# Reading a nanobody interface, substitution by substitution

The target, a bacterial cytoplasmic protein: MITNDVLRRVRYALQLNDKKMLGIFASVDNAIDEKYLHSIIAKEGEENFVFCRDSLLSLFLDGLIDEKRGKKEGSSPVILSAKAILSNNDILRKLRIALNFKEQDMLDALESAEFPVSKSELSALFRKRDHRNYKECGDQLLRNFLNGITKRFRGTTPSE

The starting nanobody: QVQLQESGGGLVQTGGSLRLSCKASGRTFFINYMAWSRQAPGKQREFVASINSFSGKAYYSGSVKGRFTVSRDNAKETVYLQMNDLKPEDSAVYYCAAIINGVGLRRLEDYDYWGRGTQVTVSS

A model of the two together, with the target as the first chain:
């Protein structure tokens, strides 16, 4: 699952229209226009597809956190290197923060997508990478989490 | 596939002004940020200014803030650097840079596309 898929699935799950999406990018000092937005939410293989770098997805998720939780005065956006890799664990953590999800909310979302995990497995996904019990978040887990929040906020799962 | 061409360099007296241009060609629609850098002989390339292609928000190094202005003309796919109150320390080759599908701001290592440079020489 690539960054564009994450962006597109978050947009769908949270019912973010173009104006809202553009506003989220603008709020982290990285304004874009509608044509550009449609290129980074396009599916791989579409004519207008442009790969979304991990740093751009990270900024979007930070803007989403600000939109959902409120922005601290005087804070500046965190800008990752253009070569940075955003792990699925990082994506999952940012989504959890944005949604203000407690442990049980996370477990429920995964269960609703028929991908239940134990409390200890969930905890391992949020440990620091150097922790001996750290567990890497796979694409299947992230996809099912996104399906679970889609069901929670829309009552349906998107195709693909 | 972005090509960048700088122009407008030259010889100028201390206190003078120059305006640099950088024309982008190729897949320019996807450029998020454009930047100016400079490199003097024996020194590392340093950040000068950058601009968001959509909002026009600009960022400057401390050494040029208040003297230099970066601007854009998206219809001409060109970025400008207006350099005022020039000092001998501003003498350098000035390079234009761009990034697509990402964020550039002040870190030159984030920019993928680079022009060939234009020489600016400020004499006493």
């Amino acid at each position: 699952m690539i960054t564009n898929d994450v962006l597109r699935r978050v947009r769908y799950a949270l019912q973010l229209n173009d104006k809202k999406m553009l506003g989220i990018f603008a709020s982290v000092d990285n304004a874009i226009d509608e044509k550009y937005l449609h290129s980074i939410i396009a599916k791989e293989g579409e004519e207008n597809f442009v790969f979304c770098r991990d740093s751009l997805l990270s900024l979007f998720l930070d803007g989403l956190i600000d939109e959902k939780r409120g922005k601290k005065e005087g804070s500046s956006p965190v800008i990752l290197s253009a070569k940075a890799i955003l792990s699925n664990n990082d994506i999952l953590r940012k989504l959890r923060i944005a949604l203000n999800f407690k442990e049980q909310d996370m477990l429920d979302a995964l269960e609703s997508a028929e991908f239940p995990v134990s409390k200890s497995e969930l905890s391992a996904l949020f440990r620091k990478r150097d922790h001996r019990n750290y567990k890497e978040c796979g694409d299947q887990l992230l996809r099912n989490f996104l399906n679970g929040i889609t069901k929670r906020f829309r009552g349906t799962t998107p195709s693909e | 596939q972005v090509q960048l061409q700088e122009s407008g360099g030259g010889l100028v007296q201390t206190g003078g002004s120059l305006r640099l241009s950088c024309k982008a060609s190729g897949r320019t629609f996807f450029i998020n940020y454009m930047a100016w850098s400079r490199q003097a002989p024996g020194k590392q390339r340093e950040f000068v200014a950058s601009i968001n292609s959509f909002s026009g928000k600009a960022y400057y190094s401390g050494s040029v803030k208040g003297r230099f202005t970066v601007s854009r003309d998206n219809a001409k796919e060109t970025v400008y650097l207006q350099m005022n109150d020039l000092k001998p320390e501003d003498s350098a080759v000035y390079y234009c840079a761009a990034i697509i599908n990402g964020v550039g701001l002040r870190r030159l290592e984030d920019y993928d596309y680079w022009g060939r440079g234009t020489q600016v020489t400020v004499s006493s």

The nanobody's binding loops, CDR1 to CDR3, meet a mostly loop-built site around target D29, Y36, R53 and I79–A82. Numbering is sequential along each chain, not by antibody convention. All structures and binding effects here are predicted, not measured. Each candidate modifies the baseline, the best binder so far.

## F54Y/R107K/D110S

Q: Binder F54 (CDR2) rests on target A31–D33 and Y36; in CDR3, R107 and D110 hydrogen-bond to target backbone within I79–A82. What do these substitutions do to binding?

A: They impair predicted binding. No reliable pose emerges; shortening both CDR3 side chains may cost backbone bonds.

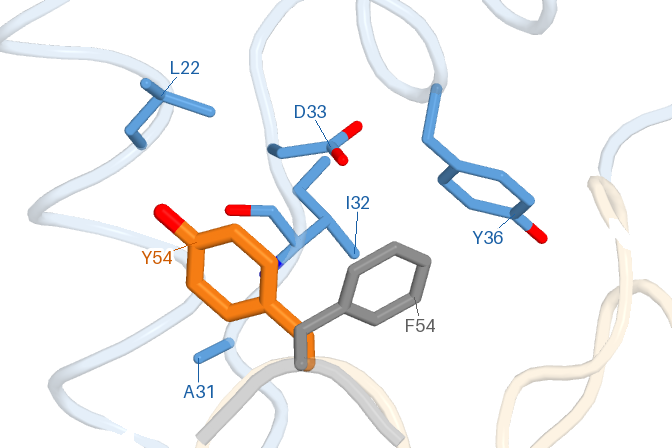
F54Y on the earlier pose near target A31–D33 and Y36, with the old side chain gray, the new orange and target residues blue. These views use one predicted model apiece and draw its polar contacts as dashes; the text follows the consensus of the predictions, so the two can differ.

## N32G/Y33L/R107E

Q: In CDR1, binder N32 hydrogen-bonds to target Y36, and Y33 to target D29 and N30; R107 holds target I79 and L80. Is the interaction likely reinforced?

A: No, likely undermined. Placement is uncertain, but all three replacements lack side-chain hydrogen-bond donors.

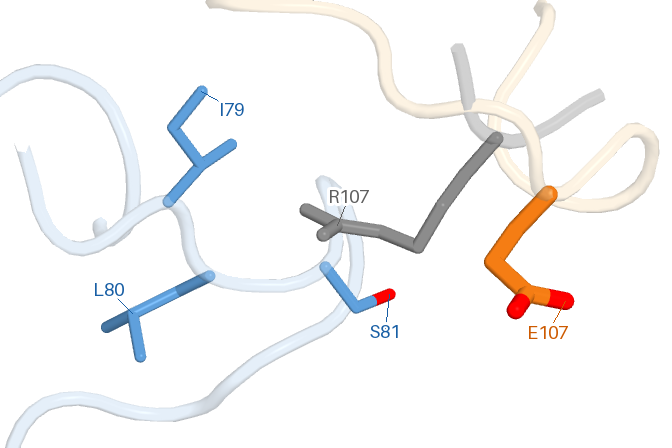
R107E near target I79–S81.

## Y33F/I99F/D110S

Q: Binder Y33 bonds to target D29 and N30, I99 (CDR3) grazes target R53 and A82, and D110 holds A82. Is this bad news for binding?

A: Yes, predicted binding suffers. Without a dependable pose, no culprit stands out.

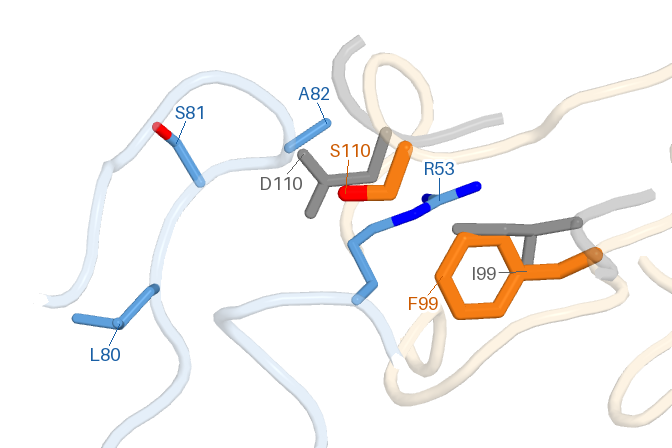
D110S/I99F near target R53 and L80–A82.

## G102Q/V103L/D110M

Q: In CDR3, binder G102 skims target Y36, R53 and S55, V103 contacts target I79, and D110 holds target A82. Stronger or weaker?

A: Weaker, the prediction suggests. The pose is unresolved; larger side chains may crowd the loop.

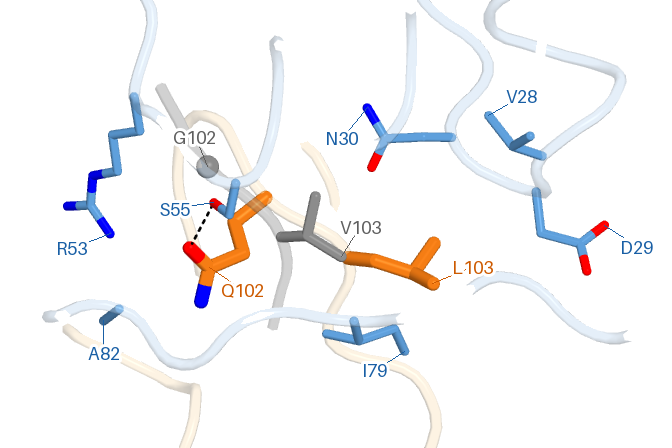
V103L/G102Q near target R53, S55 and I79.

## K57N/Y59L

Q: In CDR2, binder K57 forms a salt bridge with target D29, which Y59 brushes. True or false: this pair strengthens binding.

A: False; predicted binding weakens. Losing the charge pair might matter, but the geometry is uncertain.

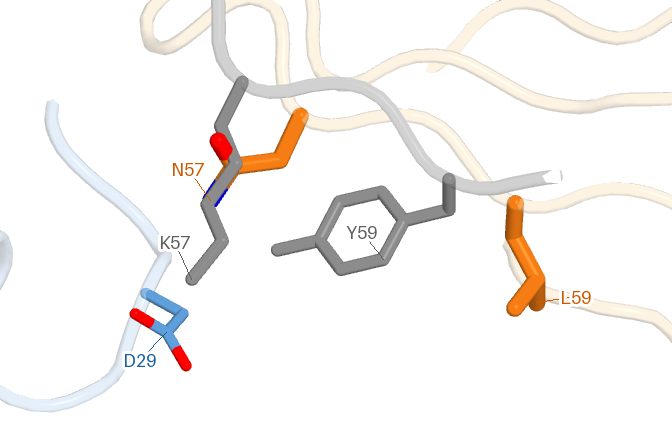
K57N/Y59L near target D29.

## Y33R/F54W

Q: Binder Y33 bonds to target D29 and N30, while F54 covers target A31–D33 and Y36. What happens to binding?

A: Predicted binding is about unchanged. Arginine can still donate hydrogen bonds and tryptophan stays aromatic, though no trustworthy pose supports that explanation.

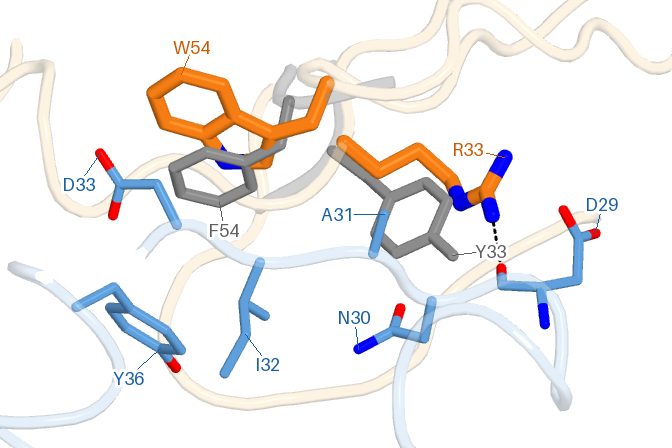
F54W/Y33R near target D29–D33 and Y36.

## D110R

Q: Binder D110 lies against target S81 and A82, bonding to the latter's backbone. Is arginine likely to reinforce the interaction?

A: No, likely undermine it. The pose is unsettled, but serine and methionine also accompanied declines, suggesting that a short acid suits this spot.

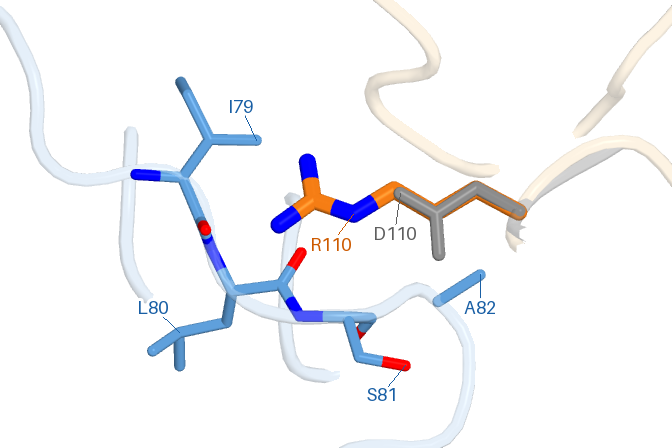
D110R on the earlier pose near target I79–A82.

## F29S/N101S

Q: Binder F29 (CDR1) leans on target K35 and Y36; N101 (CDR3) hydrogen-bonds to target Y36, F51 and R53. Bad news for binding?

A: No, good news: predicted binding rises sharply, and both substitutions enter the baseline. Binder S29 hydrogen-bonds to target K35, S101 keeps the R53 bonds, and I100 and V103 reach target V50 and L56. Smaller side chains may let the loops settle closer, despite some lost hydrogen bonds.

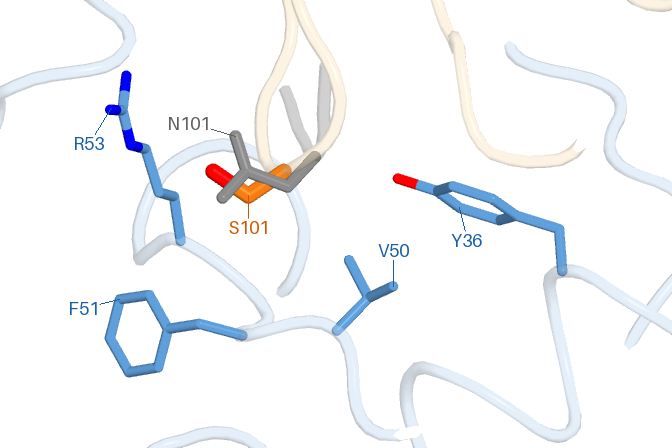
N101S near target Y36, F51 and R53.

## N32Y/Y33F

Q: Binder N32 now simply touches target Y36, and Y33 bonds to target N30. Is this candidate stronger or weaker?

A: Neither; it is predicted to be about equivalent. Binder Y32 bonds to target N30's backbone and contacts I32, Y36 and L56, but binder F33 loses its hydrogen bond. Gain and loss may cancel.

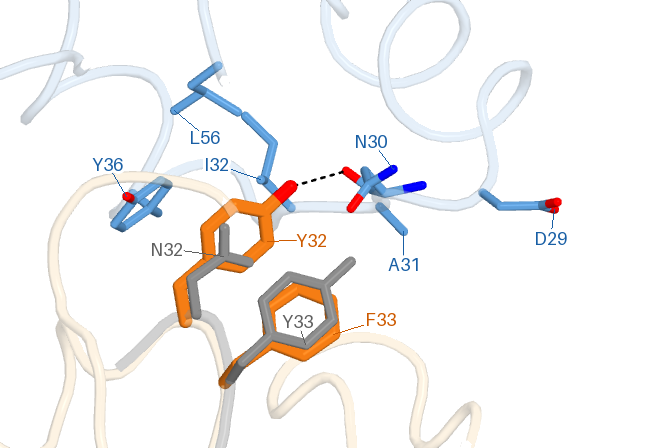
N32Y/Y33F near target N30, I32, Y36 and L56.

## F30Y/N32Y/Y59L

Q: Binder F30 (CDR1) meets target K35, Y36, S39 and V50; N32 touches Y36, and Y59 grazes target D29. True or false: binding strengthens.

A: True, predicted binding improves, and all three join the baseline. Binder Y30 adds target N48, Y32 makes the same contacts as before, and L59 has no lasting partner. Binder R27 and N52 gain bonds to target backbone. Broader aromatic coverage, with binder Y33 retained, plausibly helps.

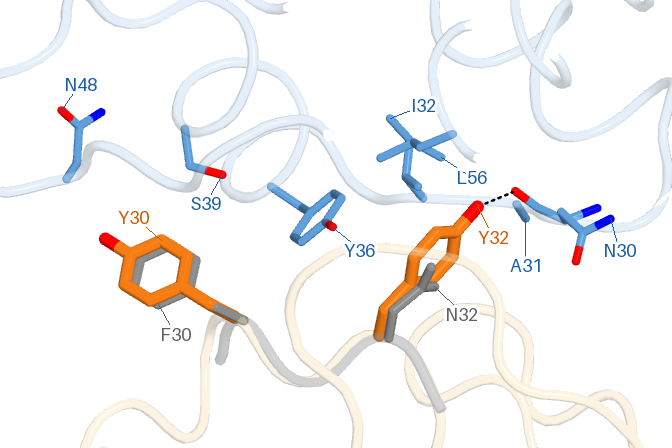
F30Y/N32Y near target N30, Y36, N48 and L56.

## Y30F/S101F

Q: Binder Y30 spans target K35 to V50, and S101 bonds to target F51 and R53. What do two phenylalanines do?

A: They severely impair predicted binding, leaving no credible pose. Earlier baselines tolerated binder F30, so bulk at 101 is the likelier cause.

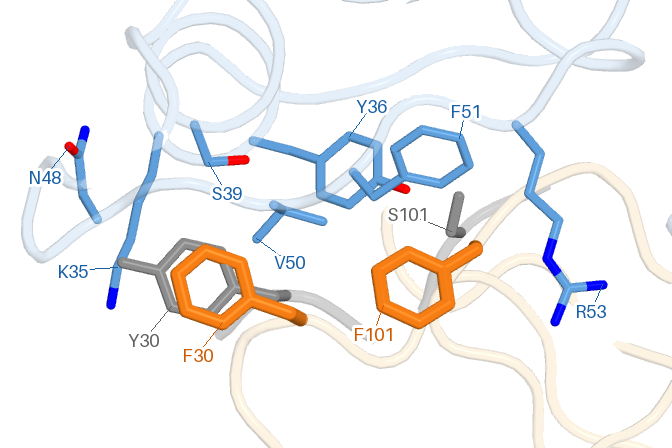
Y30F/S101F near target N48, V50, F51 and R53.

## N52L/L105V

Q: Binder N52 (CDR2) bonds to target A31's backbone, and L105 (CDR3) rests on target I79. Is the interaction likely reinforced?

A: No, likely badly undermined. The placement is doubtful, but leucine's side chain cannot hydrogen-bond and valine has less reach.

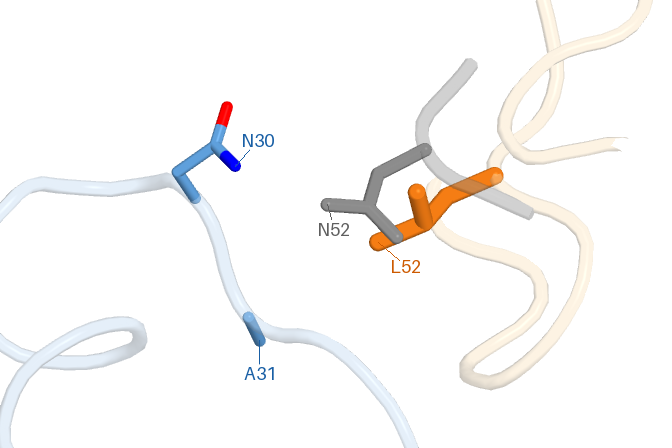
N52L near target N30 and A31.

## I99V

Q: Binder I99 only brushes target R53 and A82. Is trimming one carbon bad news?

A: No, predicted binding rises greatly, and V99 enters the baseline. It hardly touches the target, but binder S101 regains hydrogen bonds to target R53 and settles against F51, while the salt bridge from binder K57 disappears. The benefit seems indirect, perhaps through CDR3's shape.

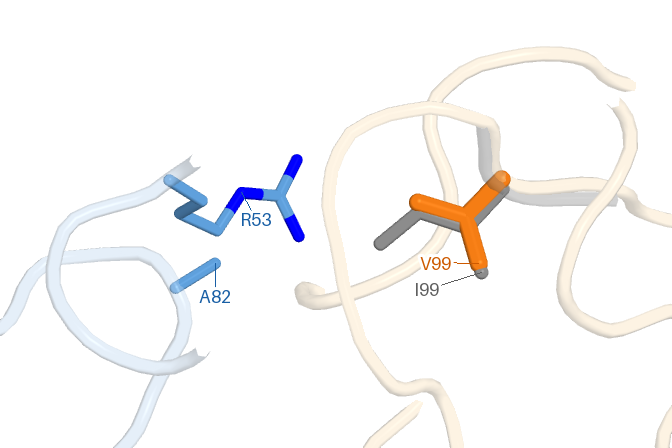
I99V near target R53 and A82.

## Y30E

Q: Binder Y30 covers target K35, S39, N48 and V50. Does glutamate make a stronger or weaker candidate?

A: Far weaker, by prediction. Of those contacts only V50 survives, and no salt bridge to K35 forms. This patch apparently wants a ring's broad surface.

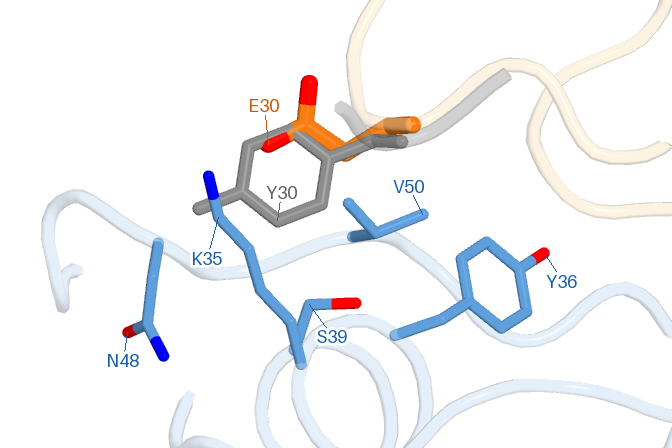
Y30E near target K35, S39, N48 and V50.

## Y33F/F54V

Q: Binder Y33 bonds to target N30, and F54 lies on target I32, D33 and Y36. True or false: this pair strengthens binding.

A: False; predicted binding falls steeply. Binder F33 loses the bond, V54 misses target Y36, and binder R27 releases target backbone. Y33F and F54W each appeared in neutral candidates, so losing the ring at 54 may matter most.

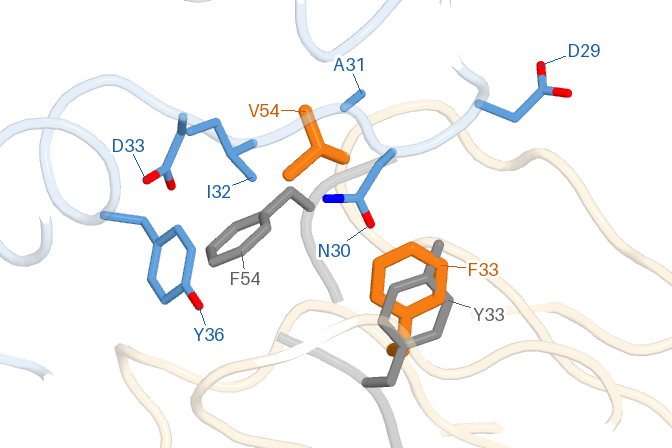
F54V/Y33F near target N30–D33 and Y36.

## R27K/V99I/R107E

Q: Binder R27 (CDR1) bonds to the backbone of target E47 and F49, R107 to that of I79 and L80, and V99 skims target R53. What happens to binding?

A: Predicted binding is heavily impaired. Neither binder K27 nor E107 keeps a stable contact, and I99 reverses a gain. Arginine's branched tip probably bridges backbone carbonyls better than lysine, while glutamate cannot donate to them.

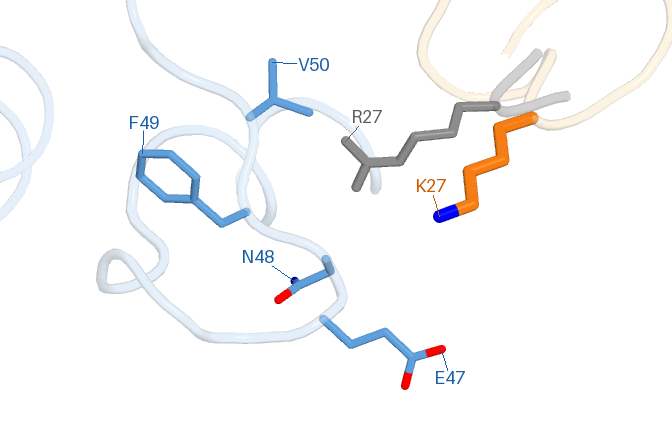
R27K near target E47–V50.

## V99E/S101Q/V103H

Q: Binder V99 grazes target R53, S101 engages target F51 and R53, and V103 contacts target N30 and I79. Is the interaction likely reinforced?

A: No, likely much undermined. No convincing pose results; three larger, polar side chains may disrupt CDR3's fit.

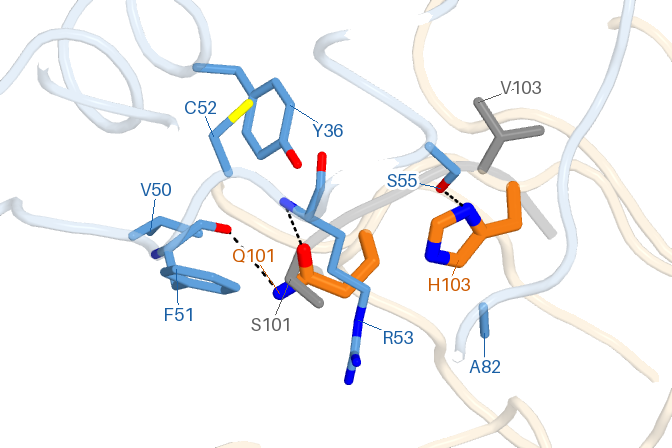
S101Q/V103H near target F51–R53 and S55.

## What this target wants

The best design carries F29S/F30Y/N32Y/Y59L/I99V/N101S and is predicted to bind far better than the start: QVQLQESGGGLVQTGGSLRLSCKASGRTSYIYYMAWSRQAPGKQREFVASINSFSGKALYSGSVKGRFTVSRDNAKETVYLQMNDLKPEDSAVYYCAAVISGVGLRRLEDYDYWGRGTQVTVSS

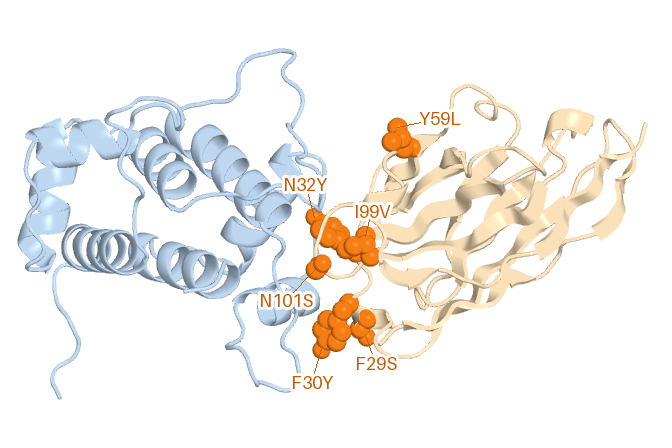
The final complex, with the target pale blue, the binder pale orange and substituted side chains as orange spheres.

The predictions favor aromatic rings at binder 30, 32 and 54, covering the target surface around I32, K35, Y36 and V50. They favor hydrogen bonds from binder S29 to target K35, Y33 to target N30, and N52 to target A31, with arginines at binder 27 and 107 holding target backbone at either side.

Around target R53, they favor a compact CDR3: valine at binder 99 and 103, serine at 101 and aspartate at 110. Binder D112, never varied, supplies a salt bridge to R53.

They disfavor glutamate at binder 30 or 107, arginine at 110, a small side chain at 54, and added bulk at 99 or 101. Only the lessons at 30, 99 and 110 rest on single substitutions; the others are inferred from combinations.